# Refining a nanobody against a Lactobacillus DUF3459 protein

Target, a DUF3459 domain-containing protein from Lactobacillus delbrueckii (possibly one domain of it): KSTRCYGKCSIYSCNWRIYYFYKKLIALRHQERILTDGSFELLDTADAVMAYHRENAEDKWLVVCNLTGEEQEVFLPDKVKEVLLANGPVPEDLSAAVLPAYVAFLCRVKK

Starting nanobody: DVQLQESGGGSVQAGGSLTLSCTASGLTSPPLLMGWYRQAPGKERELIATIGRRGLIYYKDSVQGRFIITRDNTGDNTKSTVTLQMNRLKPEDTAVYYCNTIPDYSYRRTWGQGTRVTVSS

Structure prediction before any mutation:
Amino acid sequence: KSTRCYGKCSIYSCNWRIYYFYKKLIALRHQERILTDGSFELLDTADAVMAYHRENAEDKWLVVCNLTGEEQEVFLPDKVKEVLLANGPVPEDLSAAVLPAYVAFLCRVKK
Amino acid sequence: DVQLQESGGGSVQAGGSLTLSCTASGLTSPPLLMGWYRQAPGKERELIATIGRRGLIYYKDSVQGRFIITRDNTGDNTKSTVTLQMNRLKPEDTAVYYCNTIPDYSYRRTWGQGTRVTVSS
Repeated sequence: KSTRCYGKCSIYSCNWRIYYFYKKLIALRHQERILTDGSFELLDTADAVMAYHRENAEDKWLVVCNLTGEEQEVFLPDKVKEVLLANGPVPEDLSAAVLPAYVAFLCRVKK
Repeated sequence: DVQLQESGGGSVQAGGSLTLSCTASGLTSPPLLMGWYRQAPGKERELIATIGRRGLIYYKDSVQGRFIITRDNTGDNTKSTVTLQMNRLKPEDTAVYYCNTIPDYSYRRTWGQGTRVTVSS
């Protein structure tokens, strides 16, 4: 449970697993230029799942977050090359995948 | 250990129908995902249809509207059966069809033995 959820907190700060992932992701942004300077593309997913790419000339990274306390099905074109940060299990094939509640991950994907 | 039993398949003329069935056994809960891939000679195995345990369905574009995937679980959750009704079959649907399941969040996939489908023009 999130110890920082208070009234009108964002959905990222209302769940401890999501909050912890976000804190680590912010720390990585200080170290990884792709997360600050790379292009950004929000992917078309159900409202319960947030997914986006960050991309530069060398790499393409994917962030996926199940924002709810229920498992969610996702259909993304990406093939995972390397998991960089995760708060739970990460499927290798995202074209037909099921994510546990509040799971979030950052990974490198095939361009 | 999860095991898959496939049935159905065979030869049919173009425009015909076939029904594939696959039963997963050895389950402790309904599988996260069940579905079919297919592999034509000389081609890579491709995903054609899946159904999740919440009922959300995916179809490959080339089979959308022609294939129907459905799923049924036993009451004690030890078996799940997925069925693929294949209608208006075309020669390009000729392939070996593989049932598969992802039982849990380890994301380990279990594959069936494969079922041949041949569609004649």

The target site combines acidic Glu71 and Glu73 with a nonpolar surface including Phe75, Pro89 to Pro91, Ala96, Val98 and Pro100. All three nanobody binding loops (CDRs) reach it. Numbering is sequential along each chain; residues named from 70 to 100 are the target's, and all others the binder's.

Every structure and outcome here comes from computation, not measurement. Each round modifies the parent, the best design so far.

## CDR2 and CDR3 around the target glutamates

Binder Arg54 bonds to target Glu71's backbone, Leu56 rests on Glu73 and Phe75, and Tyr105 hydrogen-bonds to Glu71 while covering Val98 and Pro100. What do p.Arg54Leu, p.Leu56Met and p.Tyr105Phe do together?

Result: Predicted binding hardly changes, and the parent stays. Both hydrogen bonds to Glu71 disappear, but Met56 adds a backbone bond to Glu73 and Phe105 preserves the packing, so gains may offset losses.

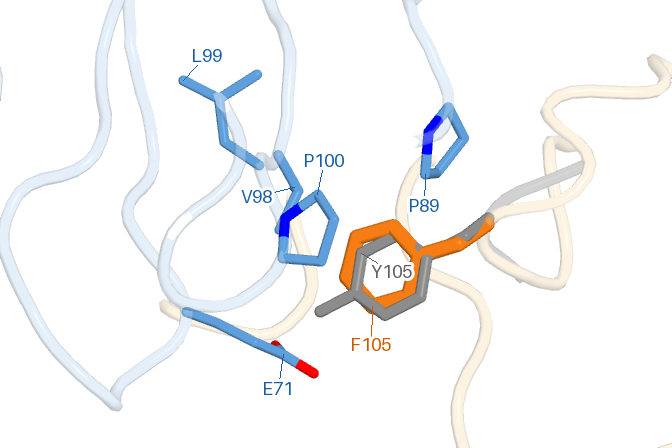
Replacement p.Tyr105Phe (old side chain gray, new orange) with target Glu71, Val98 and Pro100 (blue). Throughout, dashed lines are the polar contacts of just the one model drawn; the discussion ignores those that don't recur across predictions.

What if p.Tyr105Leu removes the ring lying on target Val98 and Pro100?

Result: The replacement is expected to hurt. The model finds no reliable placement for this binder, suggesting that a nonpolar side chain alone is insufficient.

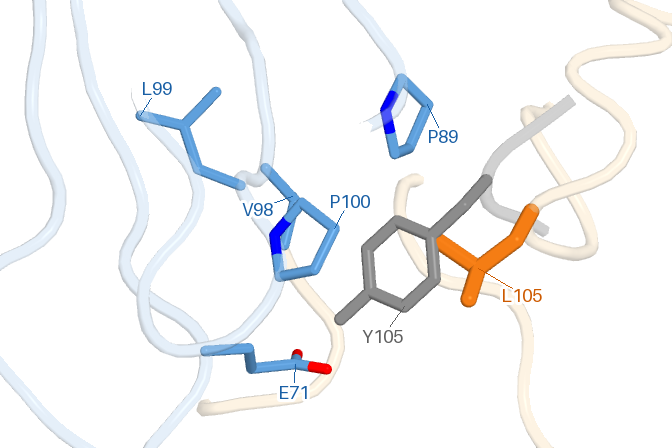
Replacement p.Tyr105Leu on the parent's pose, beside target Glu71, Val98 and Pro100.

## The three loops around target Glu73 and Val98

Binder Leu33 sits against target Ala96 and Val98. How does p.Leu33Arg fare?

Result: The predicted effect is negative, and the binding arrangement becomes uncertain. A charge probably fits poorly against these nonpolar residues.

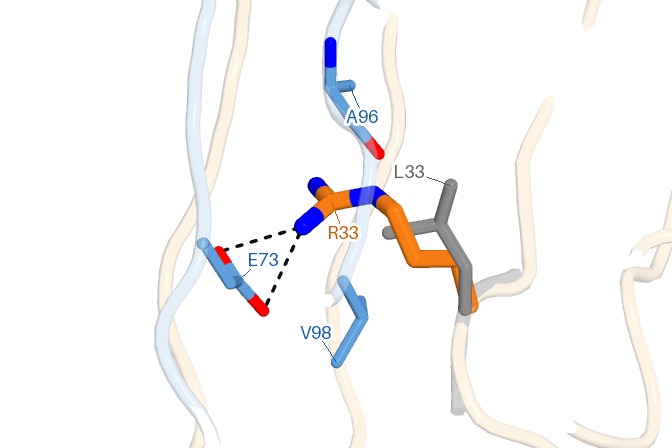
Replacement p.Leu33Arg with target Glu73, Ala96 and Val98.

Binder Gly52 only grazes target Glu73. What follows when p.Gly52Asn adds a side chain?

Result: This is expected to help, and the variant becomes the parent. Asn52 packs against Glu73 and hydrogen-bonds to it, plausibly explaining the gain. Binder Leu47 also reaches target Phe75 and Arg109 reaches Asp93, while Thr50 leaves Ala96 and Tyr105 leaves Val98.

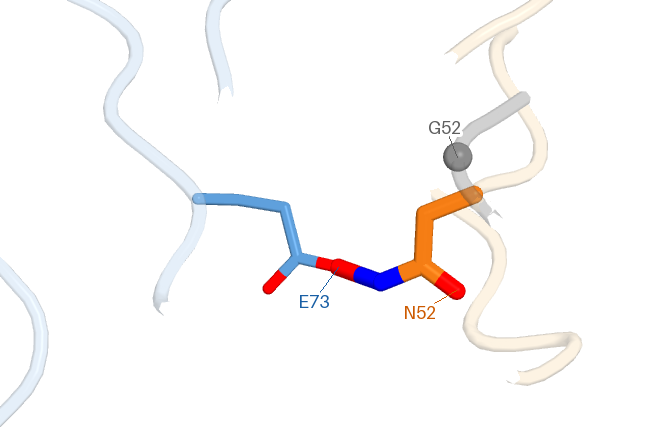
Replacement p.Gly52Asn with target Glu73.

Binder Tyr105 now bonds to target Glu71 and touches Pro89, Leu99 and Pro100. What does p.Tyr105Val do?

Result: By the model, binding is far less likely, and no dependable pose emerges. Valine is probably too short to span this surface.

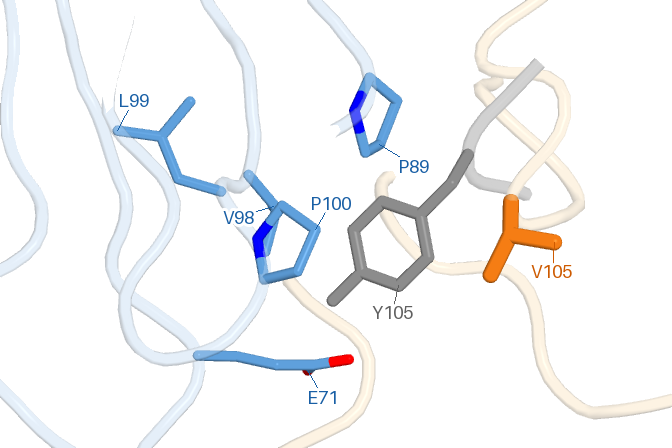
Replacement p.Tyr105Val on the parent's pose, beside target Glu71, Leu99 and Pro100.

Binder Leu56 now just brushes target Glu73. What comes of p.Leu56Gly?

Result: The predicted effect is strongly positive, and Gly56 is carried forward. Its contact with Glu73 remains marginal, though binder Tyr105 regains target Val98. The contacts do not explain so large a gain; glycine may let CDR2 relax.

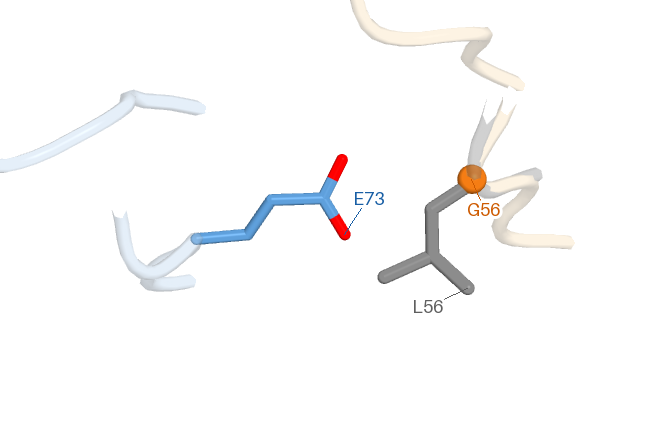
Replacement p.Leu56Gly with target Glu73.

Binder Asn52 hydrogen-bonds to target Glu73. What if p.Asn52Arg places a positive charge there?

Result: It is expected to hurt greatly. Arg52 touches Glu73, Phe75 and Val98 without forming a salt bridge, while binder Leu33 loses target Val98 and Tyr37 loses Ser95. The long side chain may crowd its neighbors and leave its charge unpaired.

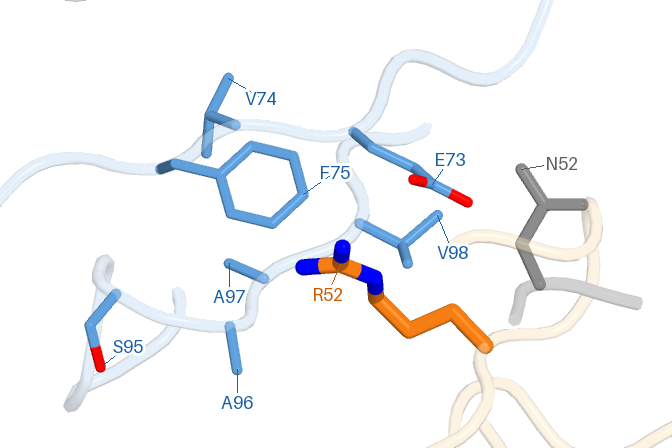
Replacement p.Asn52Arg with target Glu73, Phe75, Ser95 and Val98.

## CDR3 and its neighbors along target Pro89 to Pro100

Binder Arg54 skims target Glu70 and Glu71, Tyr58 leans on Phe75, and Arg109 makes a salt bridge with Asp93 plus hydrogen bonds to the Asp93 and Ala96 backbone. How do p.Arg54Lys, p.Tyr58Trp and p.Arg109Asn fare together?

Result: The predicted effect is negative. Lys54 pairs with Glu70 and Trp58 keeps Phe75, but Asn109 has no lasting contact and binder Tyr37 loses target Ser95. Losing Arg109's bonds may contribute, though this round cannot isolate that.

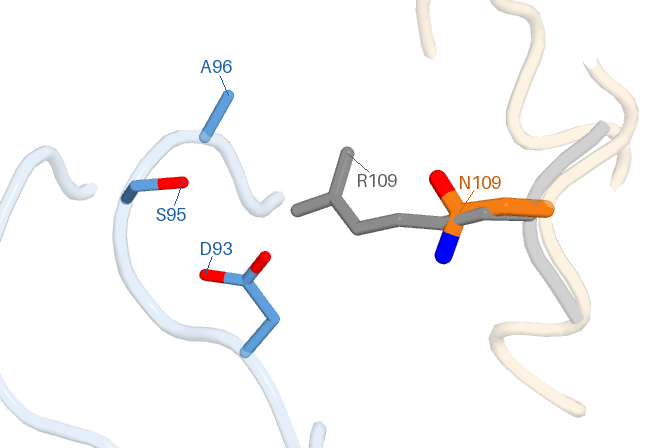
Replacement p.Arg109Asn with target Asp93, Ser95 and Ala96.

Binder Tyr105 spans target Glu71 and Val98 to Pro100. What happens with p.Tyr105Ile?

Result: The variant is much less likely to bind, by the model, and cannot be placed reliably. Together with leucine and valine, this suggests that branched side chains cannot substitute for a flat ring here.

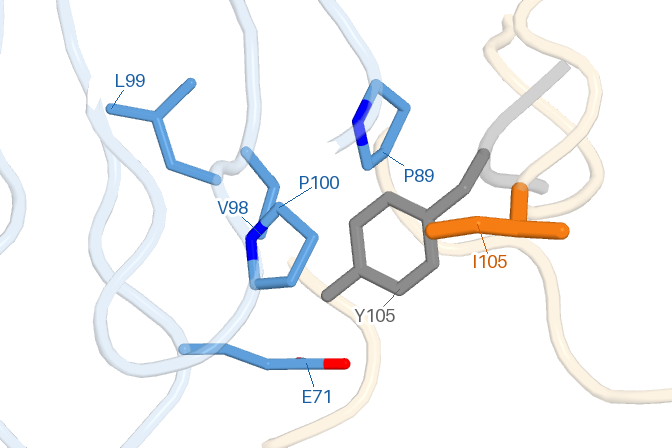
Replacement p.Tyr105Ile on the parent's pose, beside target Glu71, Val98 and Pro100.

Binder Leu33 contacts target Ala96 and Val98, Ile102 grazes Ala96 and Ala97, and Tyr107 covers Pro89 to Pro91 while hydrogen-bonding to Val98's backbone. What follows from p.Leu33Gln, p.Ile102Leu and p.Tyr107Met?

Result: The combination is expected to hurt badly. Gln33 bonds to Glu73 and Leu102 meets Val98, but Met107 retains only Pro91, and binder Arg109 loosens its hold on target Asp93. The missing tyrosine is a plausible but unproven cause.

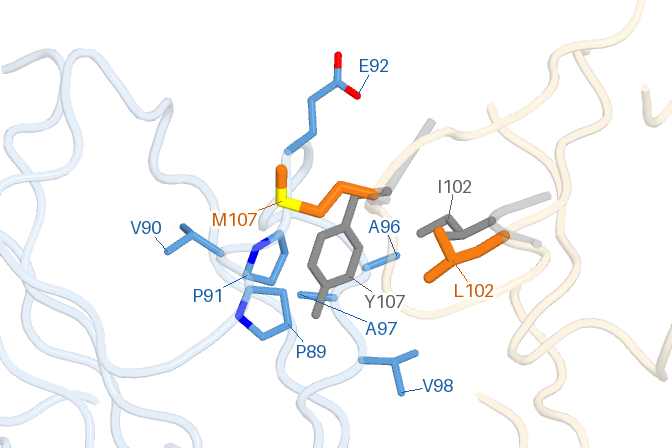
Replacements p.Tyr107Met and p.Ile102Leu with target Pro89, Pro91, Ala96 and Val98.

Binder Gly56 lightly touches target Glu73, Tyr105 bonds to Glu71, and Tyr107 lies along Pro89 to Pro91. What do p.Gly56Gln, p.Tyr105Phe and p.Tyr107Arg bring?

Result: Their predicted effect is strongly negative. Phe105 keeps the packing and Gln56 stays peripheral, but Arg107 makes no stable contact, although binder Arg108 gains a salt bridge with target Glu92. Since Phe105 is tolerated in the first round, suspicion falls on positions 107 and 56.

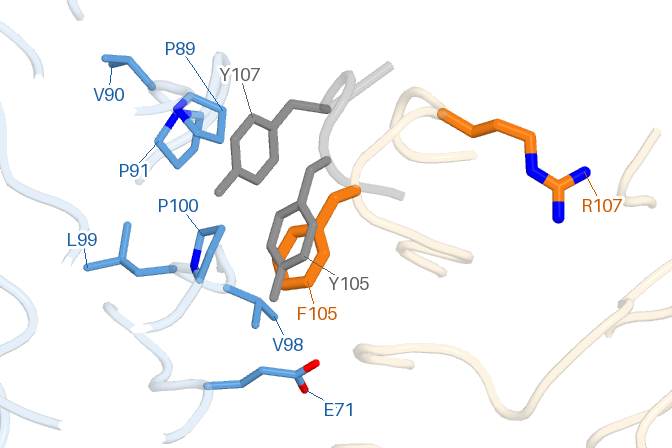
Replacements p.Tyr105Phe and p.Tyr107Arg with target Glu71, Pro89, Pro91 and Val98.

Binder Asn52, Tyr105 and Arg109 bond to target Glu73, Glu71 and Asp93, respectively. What about combining p.Asn52Arg, p.Tyr105Arg and p.Arg109Val?

Result: The model makes binding far less likely and gives no trustworthy pose. Arg52 and loss of the ring at 105 each look unfavorable in earlier rounds, so both may contribute.

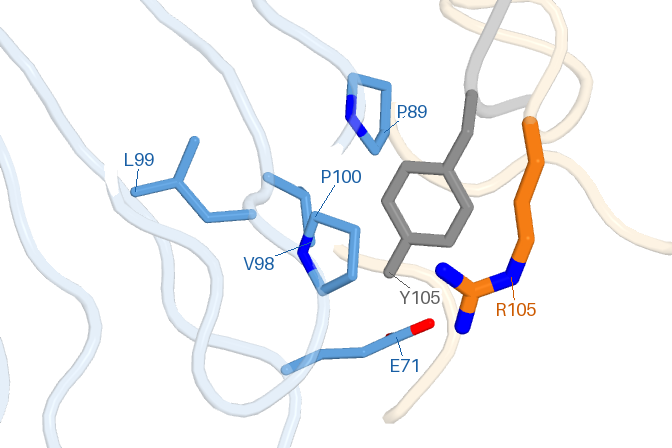
Replacement p.Tyr105Arg on the parent's pose, beside target Glu71, Val98 and Pro100.

## CDR2 beside target Glu70 to Phe75

Binder Arg54 scarcely reaches target Glu70 and Glu71. What does p.Arg54Lys do alone?

Result: The predicted effect is neutral, and the parent stays. Lys54 is equally peripheral and keeps the charge, which probably explains the tolerance.

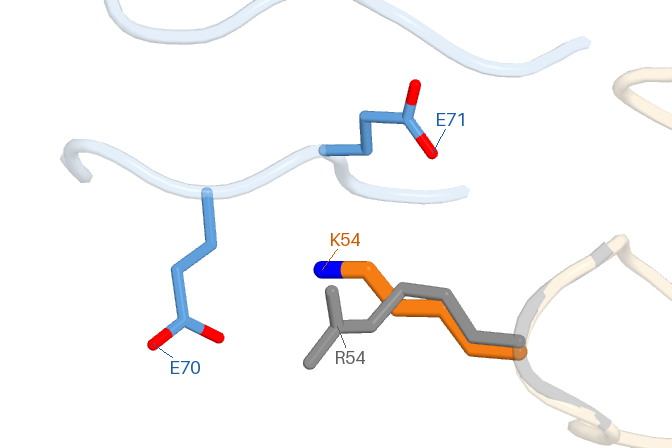
Replacement p.Arg54Lys with target Glu70 and Glu71.

Binder Asn52 bonds to target Glu73, Pro103 has no persistent contact, and Arg109 holds Asp93 and Ala96. How do p.Asn52Leu, p.Pro103Val and p.Arg109Ser fare?

Result: They are expected to help greatly, and all enter the parent. The pose shifts, with Leu52 nestling among target Glu73, Phe75, Ala96 and Val98, while Val103 and Ser109 lack lasting contacts. Binder Thr50 regains Ala96 and Arg54 engages Glu71 and Glu73, whereas Leu33 loses its packing and Tyr37 its bond to Ser95. Leucine may fill a largely nonpolar hollow, but no single replacement can be credited.

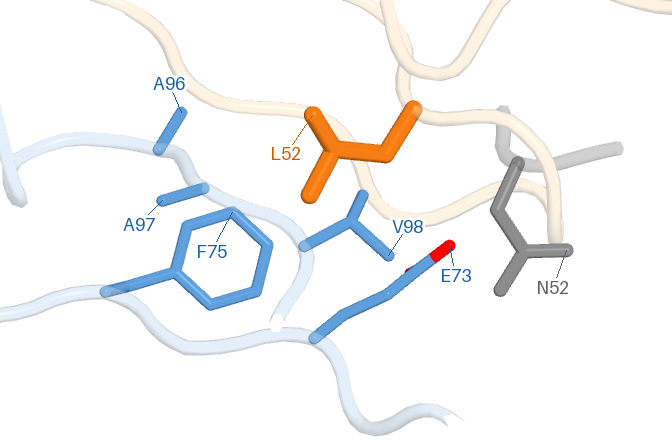
Replacement p.Asn52Leu with target Glu73, Phe75, Ala96 and Val98.

## The CDR3 side of the interface

Binder Tyr107 still covers target Pro89 to Pro91 and bonds to Val98's backbone. What does p.Tyr107His change?

Result: Binding becomes much less likely in the model, with no reliable pose. Histidine's smaller, more polar ring probably cannot reproduce tyrosine's packing and reach.

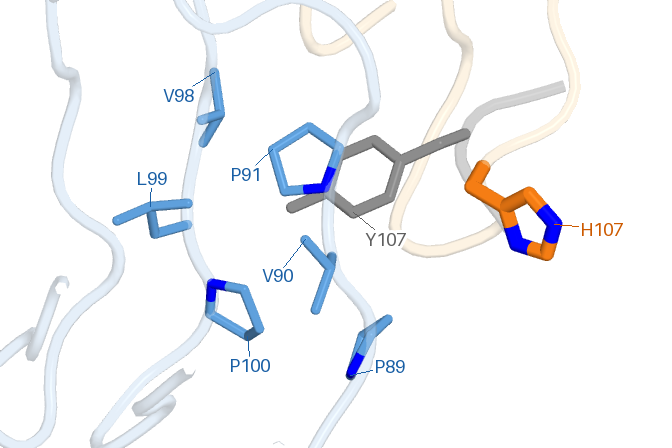
Replacement p.Tyr107His on the parent's pose, beside target Pro89, Pro91 and Val98.

Binder Ser109 has no regular partner on the target. What happens with p.Ser109Glu?

Result: Expected binding is about the same, so serine stays. Glu109 also lacks a stable contact, suggesting that this position matters little in the shifted pose.

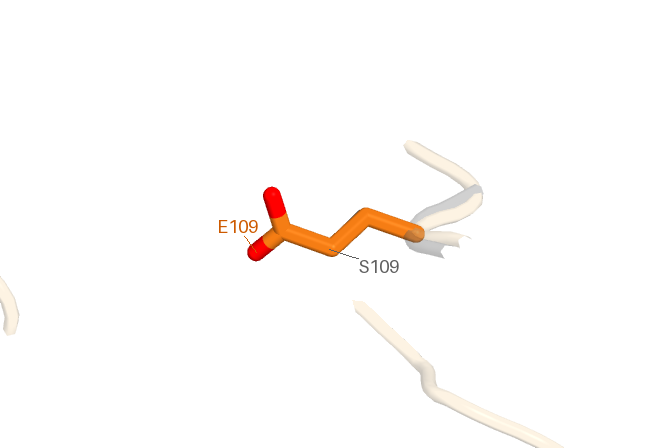
Replacement p.Ser109Glu, with no target residue close enough to draw.

## The whole interface

The best design carries p.Gly52Leu, p.Leu56Gly, p.Pro103Val and p.Arg109Ser. Its interface is confidently modelled, and it is predicted to be far more likely to bind than the starting nanobody.

Final sequence: DVQLQESGGGSVQAGGSLTLSCTASGLTSPPLLMGWYRQAPGKERELIATILRRGGIYYKDSVQGRFIITRDNTGDNTKSTVTLQMNRLKPEDTAVYYCNTIVDYSYRSTWGQGTRVTVSS

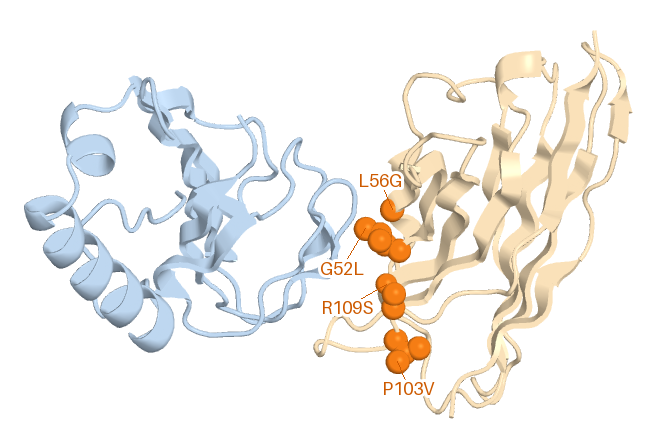
The final complex, with the target pale blue, the binder pale orange and side chains differing from the start as orange spheres.

The predictions favor two aromatic anchors in CDR3. Binder Tyr105 covers target Val98 to Pro100 and bonds to Glu71; its ring seems more important than its hydroxyl. Binder Tyr107 covers Pro89 to Pro91 and bonds to Val98's backbone, and every variant lacking it fares far worse.

In CDR2, they favor glycine at 56, whose backbone ultimately bonds to target Glu73, and an uncharged, medium-sized residue at 52, with leucine in the best combination. Binder Arg53 pairs with target Glu71, Arg54 adds backbone hydrogen bonds, and Leu32, Thr50 and Tyr58 complete the packing. Position 109 appears to need no contact in this pose.

The model disfavors branched aliphatic residues at 105, histidine at 107, and arginine at 33 or 52. Despite the site's acidic residues, the predictions favor a close fit to its nonpolar surface over added positive charge.